User: A glutamine sits midway along a largely helical site on this RNA polymerase sigma factor from Planctomycetota, between nonpolar side chains and a pair of aspartates. What suits a 70-residue minibinder here?

The target: MSKGISLPPAAVNSRSDDSVLVEQVQAGDMAAFSRLVLKYQDRVLNTCWRLTGNLDDAQDLAQEAFLKALEFISTFRRQASFYTWLFRIAVNLALSQRRSVARRVRLSLHDGDGPVNPGHQAARLEERMASNEPAPPVRVSARERERIIMDALAKLDDEHRAVVVLRDIESCDYQQIAGILELPVGTVKSRLHRARMMLRERLKAIM

The starting binder: MKKKFSKQDIILLKILILLRLAIISNGEKKEEIVLNSDDPEEALAEIEKKVPDTPRGRRVIRKARKLVKR

Folding the sequences together gives this model.
């Protein structure tokens, strides 16, 4: 018999389970926080990965997000869901890191490379497609589609990438996105529309 | 409301998060993963057995060792 706690299936639970777990963490119950980590770790990791394009960075950001959530959970108020509050922490960390990394990379590669990595990768894909007759019909694997989508996301600026990732990959509704990004709902809607147009255009140019 | 956790509890949580993230990032199953020990040195030994031998996994182990050493 293990000392570990086996959590019930996710179907038991949504918002009321989070509220109970949060109260338990606020009362000092670390096992309750471990359950919140188990519940959200995949989604936090995926969101950080989609925002940064780097899985190692995403792991570090996800860990930092949960540790900050633990540090500040005593101040968490139930005006927003725990999900919205956690993802605000994670998204802000990911976007802040993106700005810092982009600045350092640009300075260190200024004399050699173009301004963004994805631009060079997209140009190579275009050259390959333009230089060859199409092979026999080949179905694009799910893994290759994923890579193509990630390359297109990388070409969006941070603000447009964030709304597309939250809406179209994480399936947040507009109010959740507004809470996570600290934007008016109208701004979320208009920015999402623009981000989808930019993404569609880039996906069409590659595919 | 009591808002502090012991240093040992925080170290164990950091190790657990590192283990779970390494397992997920390696594409392995999303089973429940818990640490079986309240002792950080035993938790480190447990994570060393479970983390895949990849460059990313070795990075996770180095981070966990730093946490235990302090």
């Amino acid at each position: 018999m293990s000392k570990g706690i086996s959590l019930p299936p996710a179907a038991v639970n949504s918002r009321s389970d989070d509220s109970v777990l949060v109260e338990q963490v606020q009362a000092g119950d670390m096992a309750a926080f471990s359950r919140l980590v188990l519940k959200y770790q995949d989604r936090v990791l995926n969101t950080c990965w989609r925002l940064t394009g780097n899985l190692d960075d995403a792991q570090d950001l996800a860990q930092e997000a949960f540790l900050k959530a633990l540090e500040f959970i005593s101040t968490f108020r139930r005006q927003a869901s725990f999900y919205t509050w956690l993802f605000r922490i994670a998204v802000n960390l990911a976007l802040s890191q993106r700005r810092s990394v982009a600045r350092r990379v640009r300075l260190s590669l200024h004399d050699g490379d173009g301004p963004v990595n994805p631009g060079h990768q997209a140009a190579r894909l275009e050259e390959r497609m333009a230089s060859n007759e199409p092979a026999p019909p080949v179905r694009v694997s799910a893994r290759e589609r994923e890579r193509i989508i990630m390359d297109a996301l990388a070409k969006l600026d941070d603000e447009h990438r964030a709304v597309v990732v939250l809406r179209d990959i994480e399936s947040c509704d507009y109010q959740q996105i507004a809470g996570i990004l600290e934007l008016p709902v109208g701004t979320v809607k208009s920015r999402l529309h623009r981000a989808r147009m930019m993404l569609r255009e880039r996906l069409k140019a590659i595919m | 409301m009591k808002k502090k956790f012991s240093k040992q509890d925080i170290i164990l949580l950091k190790i657990l998060i590192l283990l779970r993230l390494a397992i997920i990032s390696n594409g392995e199953k999303k089973e429940e993963i818990v640490l079986n020990s309240d002792d950080p040195e035993e938790a480190l030994a447990e994570i060393e057995k479970k983390v895949p031998d990849t460059p990313r996994g070795r990075r996770v182990i180095r981070k966990a060792r730093k946490l235990v050493k302090r």

Model: We can follow changes to the binder, comparing each trial with the parent sequence, the best design so far. Every structure and binding effect here is computed, not measured.

User: What does Lys14Tyr + Ser25Asn do?

Model: It comes out behind in the prediction. In the parent's first helix, Lys14 contacts target Gln63 and Leu67, and Ser25 hydrogen-bonds to target Gln59. The larger replacements may fit poorly, but the variant has no reliable pose to inspect.

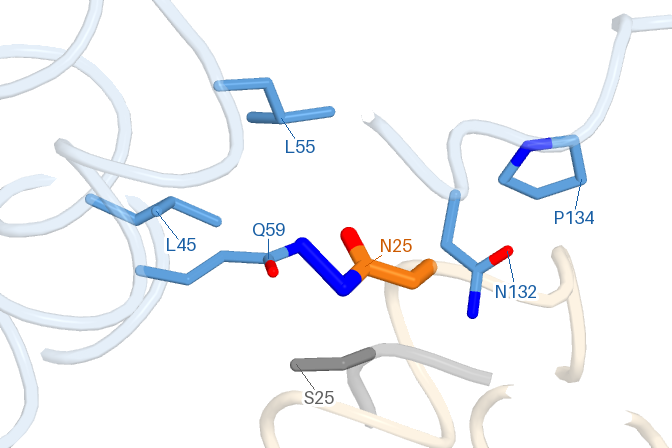
Ser25Asn near target Leu55 and Gln59, with the old side chain gray, the new one orange and target residues blue. The close-ups each come from a single predicted structure, whose polar contacts are dashed; the text goes by what most predictions agree on, which may be fewer bonds.

User: And Asp9Glu + Val34Ile?

Model: This pair is predicted to be beneficial and is carried forward. Binder position 9 only grazes target Met30 either way, and loop position 34 makes no lasting contact, so the contacts leave the gain unexplained.

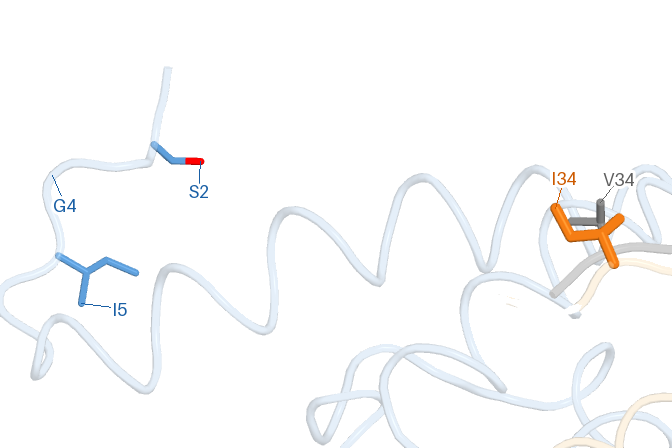
Val34Ile with target Ser2, Gly4 and Ile5.

User: What about Arg20Asn + Ile24Phe?

Model: It falls far behind in the prediction, with no dependable pose. The binder's Arg20 hydrogen-bonds to target Ser34, while Ile24 rests against target Gln41, Asp42 and Leu45. Asparagine may be too short, or phenylalanine too bulky.

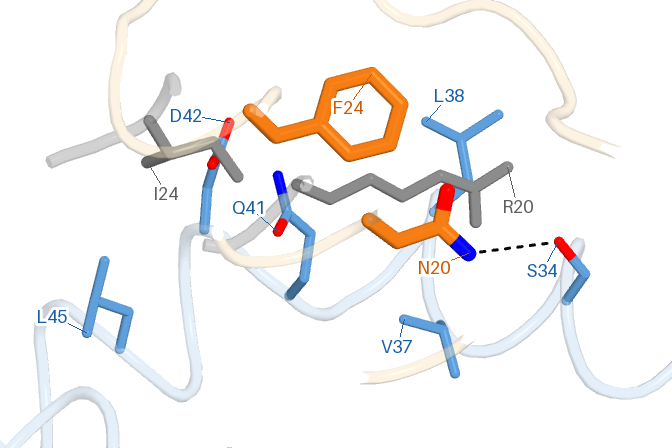
Arg20Asn + Ile24Phe with target Ser34, Gln41, Asp42 and Leu45.

User: How does Lys2Gln + Ser25Lys fare?

Model: It is predicted to be deleterious. The binder's Gln2 reaches target Ser74, but Lys25 gives up serine's contacts with target Leu55 and Gln59. The binder shifts, and its Ile24 leaves target Asp42 and Leu45. Position 25 may need a small side chain.

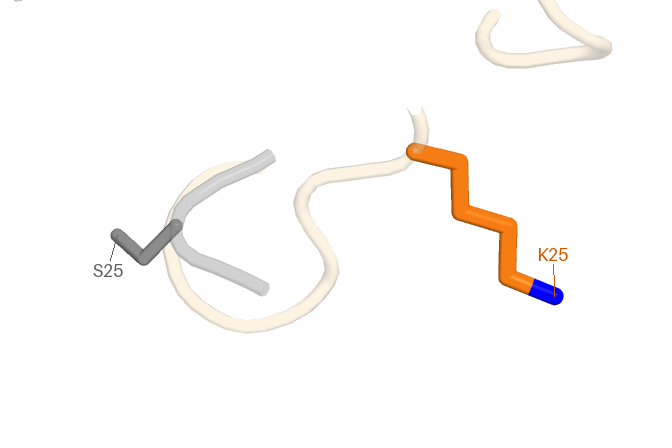
Ser25Lys, with the old binder laid onto the new pose and no target residue near enough to draw.

User: Leu21Ile + Leu67Phe?

Model: This comes out ahead in the prediction and becomes the parent sequence. The binder's Ile21 trades target Leu45 for Gln41 and Phe66. Its Phe67, on the third helix, reaches the target's Leu67, where leucine had no steady contact. Binder Leu13 and Ile17 also gain target Leu70 and Phe33, respectively. Better nonpolar packing plausibly outweighs a lost hydrogen bond to target Gln63, though neither change is isolated.

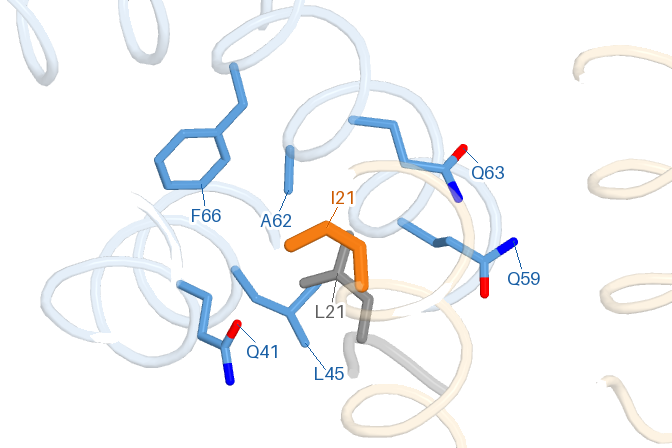
Leu21Ile among target Gln41, Leu45, Gln63 and Phe66.

User: What happens with Glu9Met + Lys63Pro?

Model: The prediction puts it far behind, without a trustworthy pose. In the parent, Glu9 lies against target Met30, and Lys63 forms a salt bridge with target Asp60 and a hydrogen bond with target Gln63. Proline supplies neither bond and may distort the third helix.

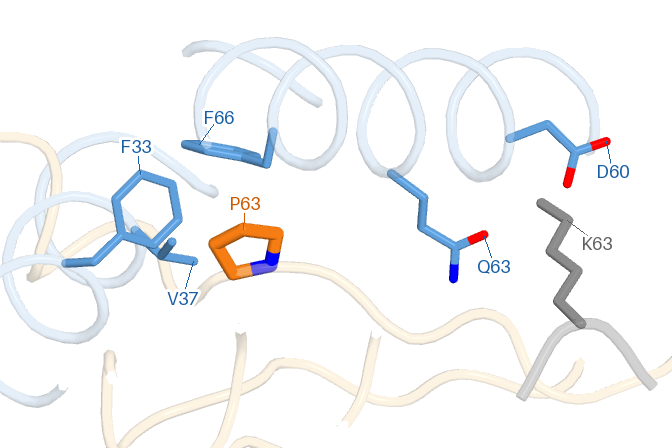
Lys63Pro laid onto the earlier pose, with target Asp60 and Gln63.

User: And Leu12Arg + Arg59Leu?

Model: These are predicted to be strongly deleterious. Binder position 12 loses a faint contact with target Met30, and position 59 loses salt bridges to target Asp56 and Asp60. Removing a positive charge beside these acids is a likely cost. Binder Arg20 also loses a hydrogen bond to target Ser34.

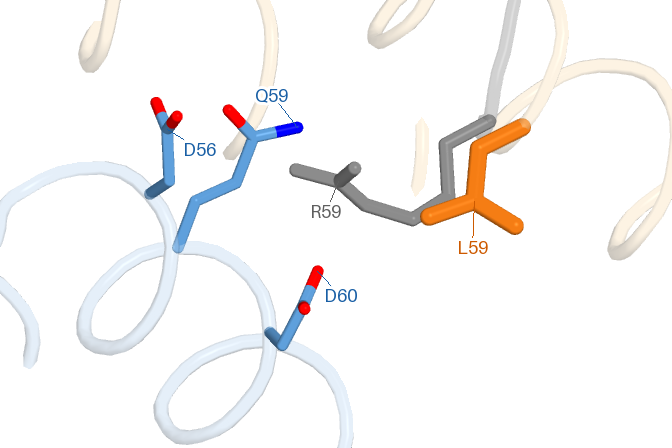
Arg59Leu with target Asp56, Gln59 and Asp60.

User: What of Lys14Met + Ile21Leu?

Model: It comes out far behind in the prediction. The binder's Met14 adds contact with target Gln63, but the restored Leu21 regains target Leu45 while losing Gln63 and Phe66. The first helix's recent contacts with target Phe33 and Leu70 also go. Isoleucine may seat that helix better, although Met14 could share the blame.

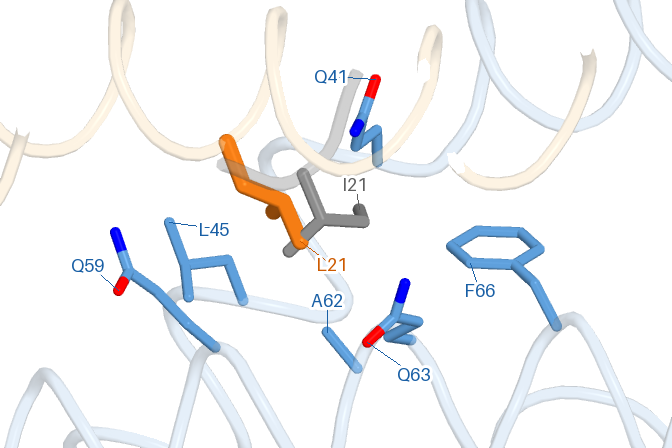
Ile21Leu among target Gln41, Leu45, Gln63 and Phe66.

User: Glu9Gln + Leu18Phe?

Model: The predicted effect is strongly deleterious. Binder Gln9 still touches target Met30. Phe18 stays against target Gln63, but that glutamine loses its hydrogen bonds with binder positions 18 and 63. The ring may crowd this polar spot.

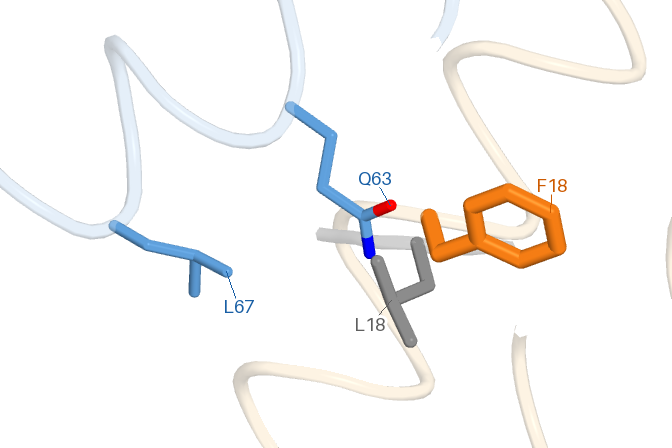
Leu18Phe with target Gln63 and Leu67.

User: How about Lys4Pro + Ile10Arg?

Model: The pair comes out ahead in the prediction and is kept. In the binder's opening loop, Pro4 meets target Gln26, where lysine had no stable partner. Position 10 still just brushes target Leu70, while binder Leu12 settles against target Met30. Proline's rigidity may help position the loop.

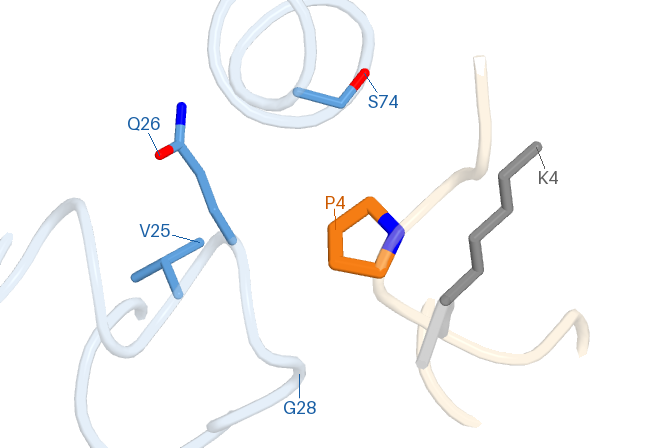
Lys4Pro with target Val25, Gln26, Gly28 and Ser74.

User: What does Phe5Leu + Arg56His do?

Model: It is predicted to be deleterious. Binder Leu5 keeps target Gly28 and Met30 but misses Val25, Asp29 and Leu70, which the larger ring reaches. His56 loses arginine's salt bridge to target Asp56 and hydrogen bond to target Gln59. Either loss could outweigh the new hydrogen bonds from binder Lys3 and Arg10.

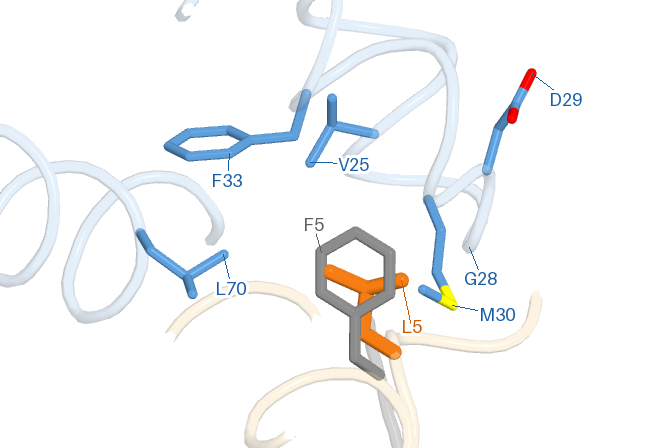
Phe5Leu with target Val25, Gly28, Asp29, Met30 and Leu70.

User: And Leu13Ile + Leu16Val?

Model: In the prediction, this lands far behind. Binder position 13 loses target Phe33, while position 16 and Arg20 both loosen their hold on target Ser34. Side chains that branch next to the backbone may lack leucine's reach here, and they favor helices less.

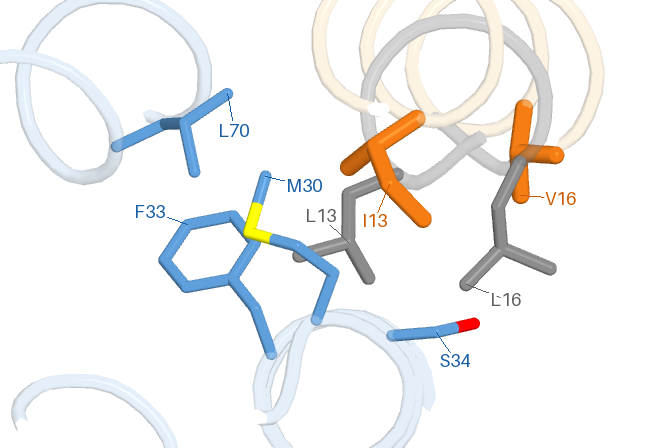
Leu13Ile + Leu16Val with target Met30, Phe33, Ser34 and Leu70.

User: Arg10Met + Lys63His?

Model: This is predicted to be deleterious. Binder Met10 makes fuller contact with target Leu70, but His63 forfeits lysine's bonds to target Asp60 and Gln63. Shorter and mostly uncharged, histidine is probably a poor substitute.

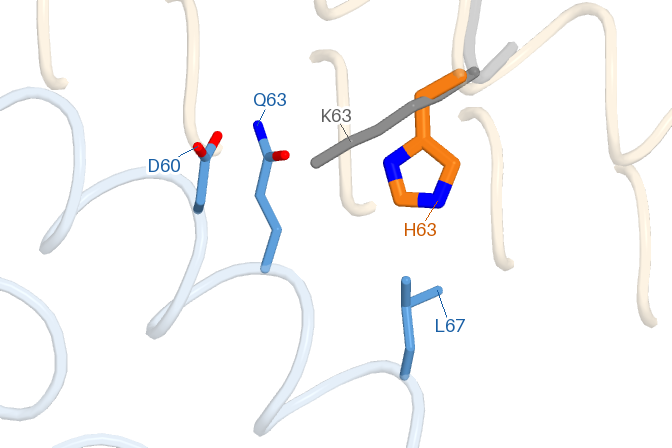
Lys63His with target Asp60, Gln63 and Leu67.

User: What about Phe5Leu + Ile21Val?

Model: It comes out far behind in the prediction. Binder Leu5 again covers less surface, and the smaller Val21 loses target Gln41, Ala62 and Phe66. The drop exceeds that of the earlier Phe5Leu pairing, suggesting that shrinking position 21 has its own cost.

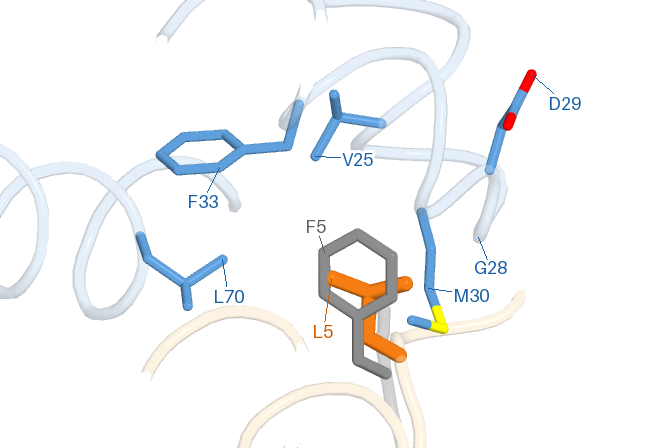
Phe5Leu with target Val25, Met30, Phe33 and Leu70.

User: How does Lys2Asn + Lys3His fare?

Model: It is predicted to be beneficial and becomes the parent sequence. Binder position 2 still only skims target Ser74. His3, unlike lysine, hydrogen-bonds to the backbone of target Leu70 and leans on Glu71. Binder Pro4 gains target Val25 and Ile73, and Phe5 gains target Phe33, suggesting a better-seated loop.

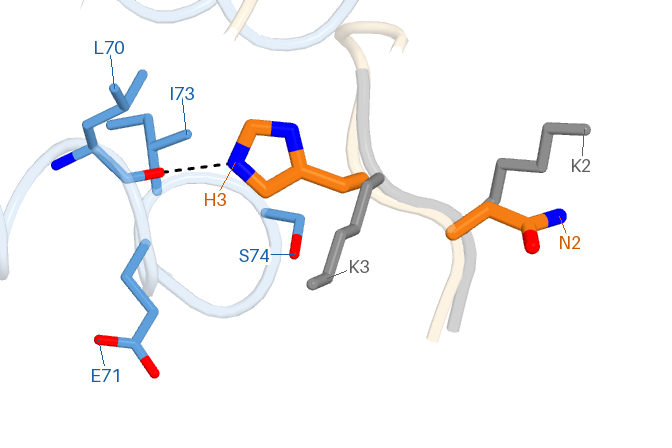
Lys2Asn + Lys3His with target Leu70, Glu71, Ile73 and Ser74.

User: And Lys30Leu + Pro52Gly?

Model: The prediction places it behind. Neither binder loop position holds the target steadily, before or after, so any effect seems indirect. Binder Phe5 loses target Phe33, and Leu18 its hydrogen bond to target Gln63, perhaps because glycine loosens the fold.

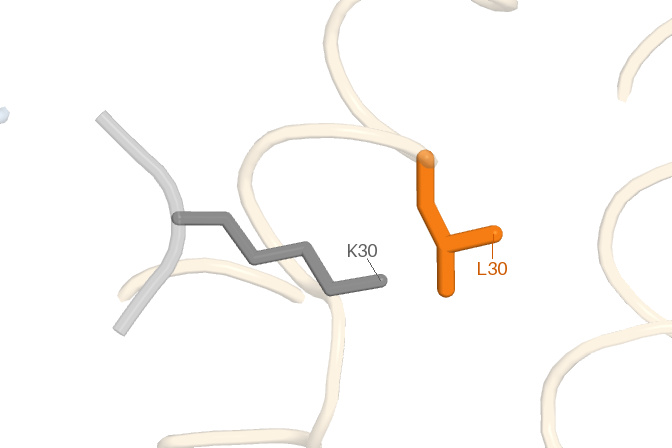
Lys30Leu, with the old binder laid onto the new pose and no target residue within drawing range.

User: Which design is best overall?

Model: The one carrying Lys2Asn + Lys3His + Lys4Pro + Asp9Glu + Ile10Arg + Leu21Ile + Val34Ile + Leu67Phe. It comes out far ahead of the start in the prediction, with a confidently modelled interface.

Its sequence: MNHPFSKQERILLKILILLRIAIISNGEKKEEIILNSDDPEEALAEIEKKVPDTPRGRRVIRKARKFVKR

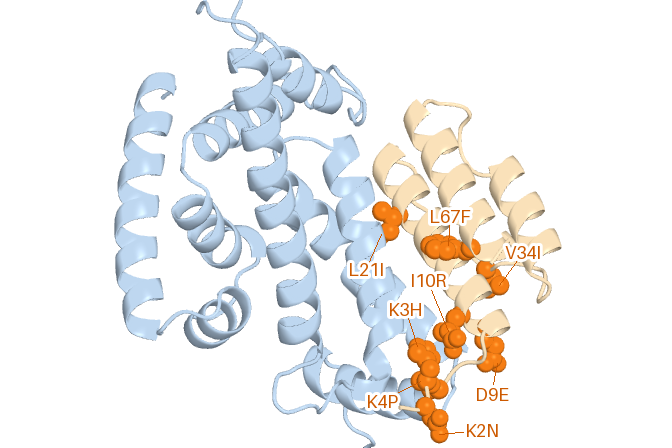
The final complex, with the target pale blue, the binder pale orange and side chains that differ from the start as orange spheres.

User: So what does this target want from a binder?

Model: The predictions favor nonpolar packing flanked by polar anchors, though paired changes leave individual roles uncertain. The binder's Phe5, Leu13 and Ile17 cover the patch around target Met30, Phe33 and Leu70, with His3 and Pro4 securing its edge. Binder Ile21 reaches target Phe66, Ile24 meets target Leu45, and Phe67 covers target Leu67.

They also favor leucines at binder positions 16 and 18, a long hydrogen-bond donor at 20 for target Ser34, and a small one at 25 for target Gln59. Long, positive side chains at binder positions 56, 59 and 63 suit target Asp56 and Asp60. The predictions argue against removing those charges, shrinking positions 5 or 21, adding bulk at 18, 24 or 25, and putting proline in the third helix.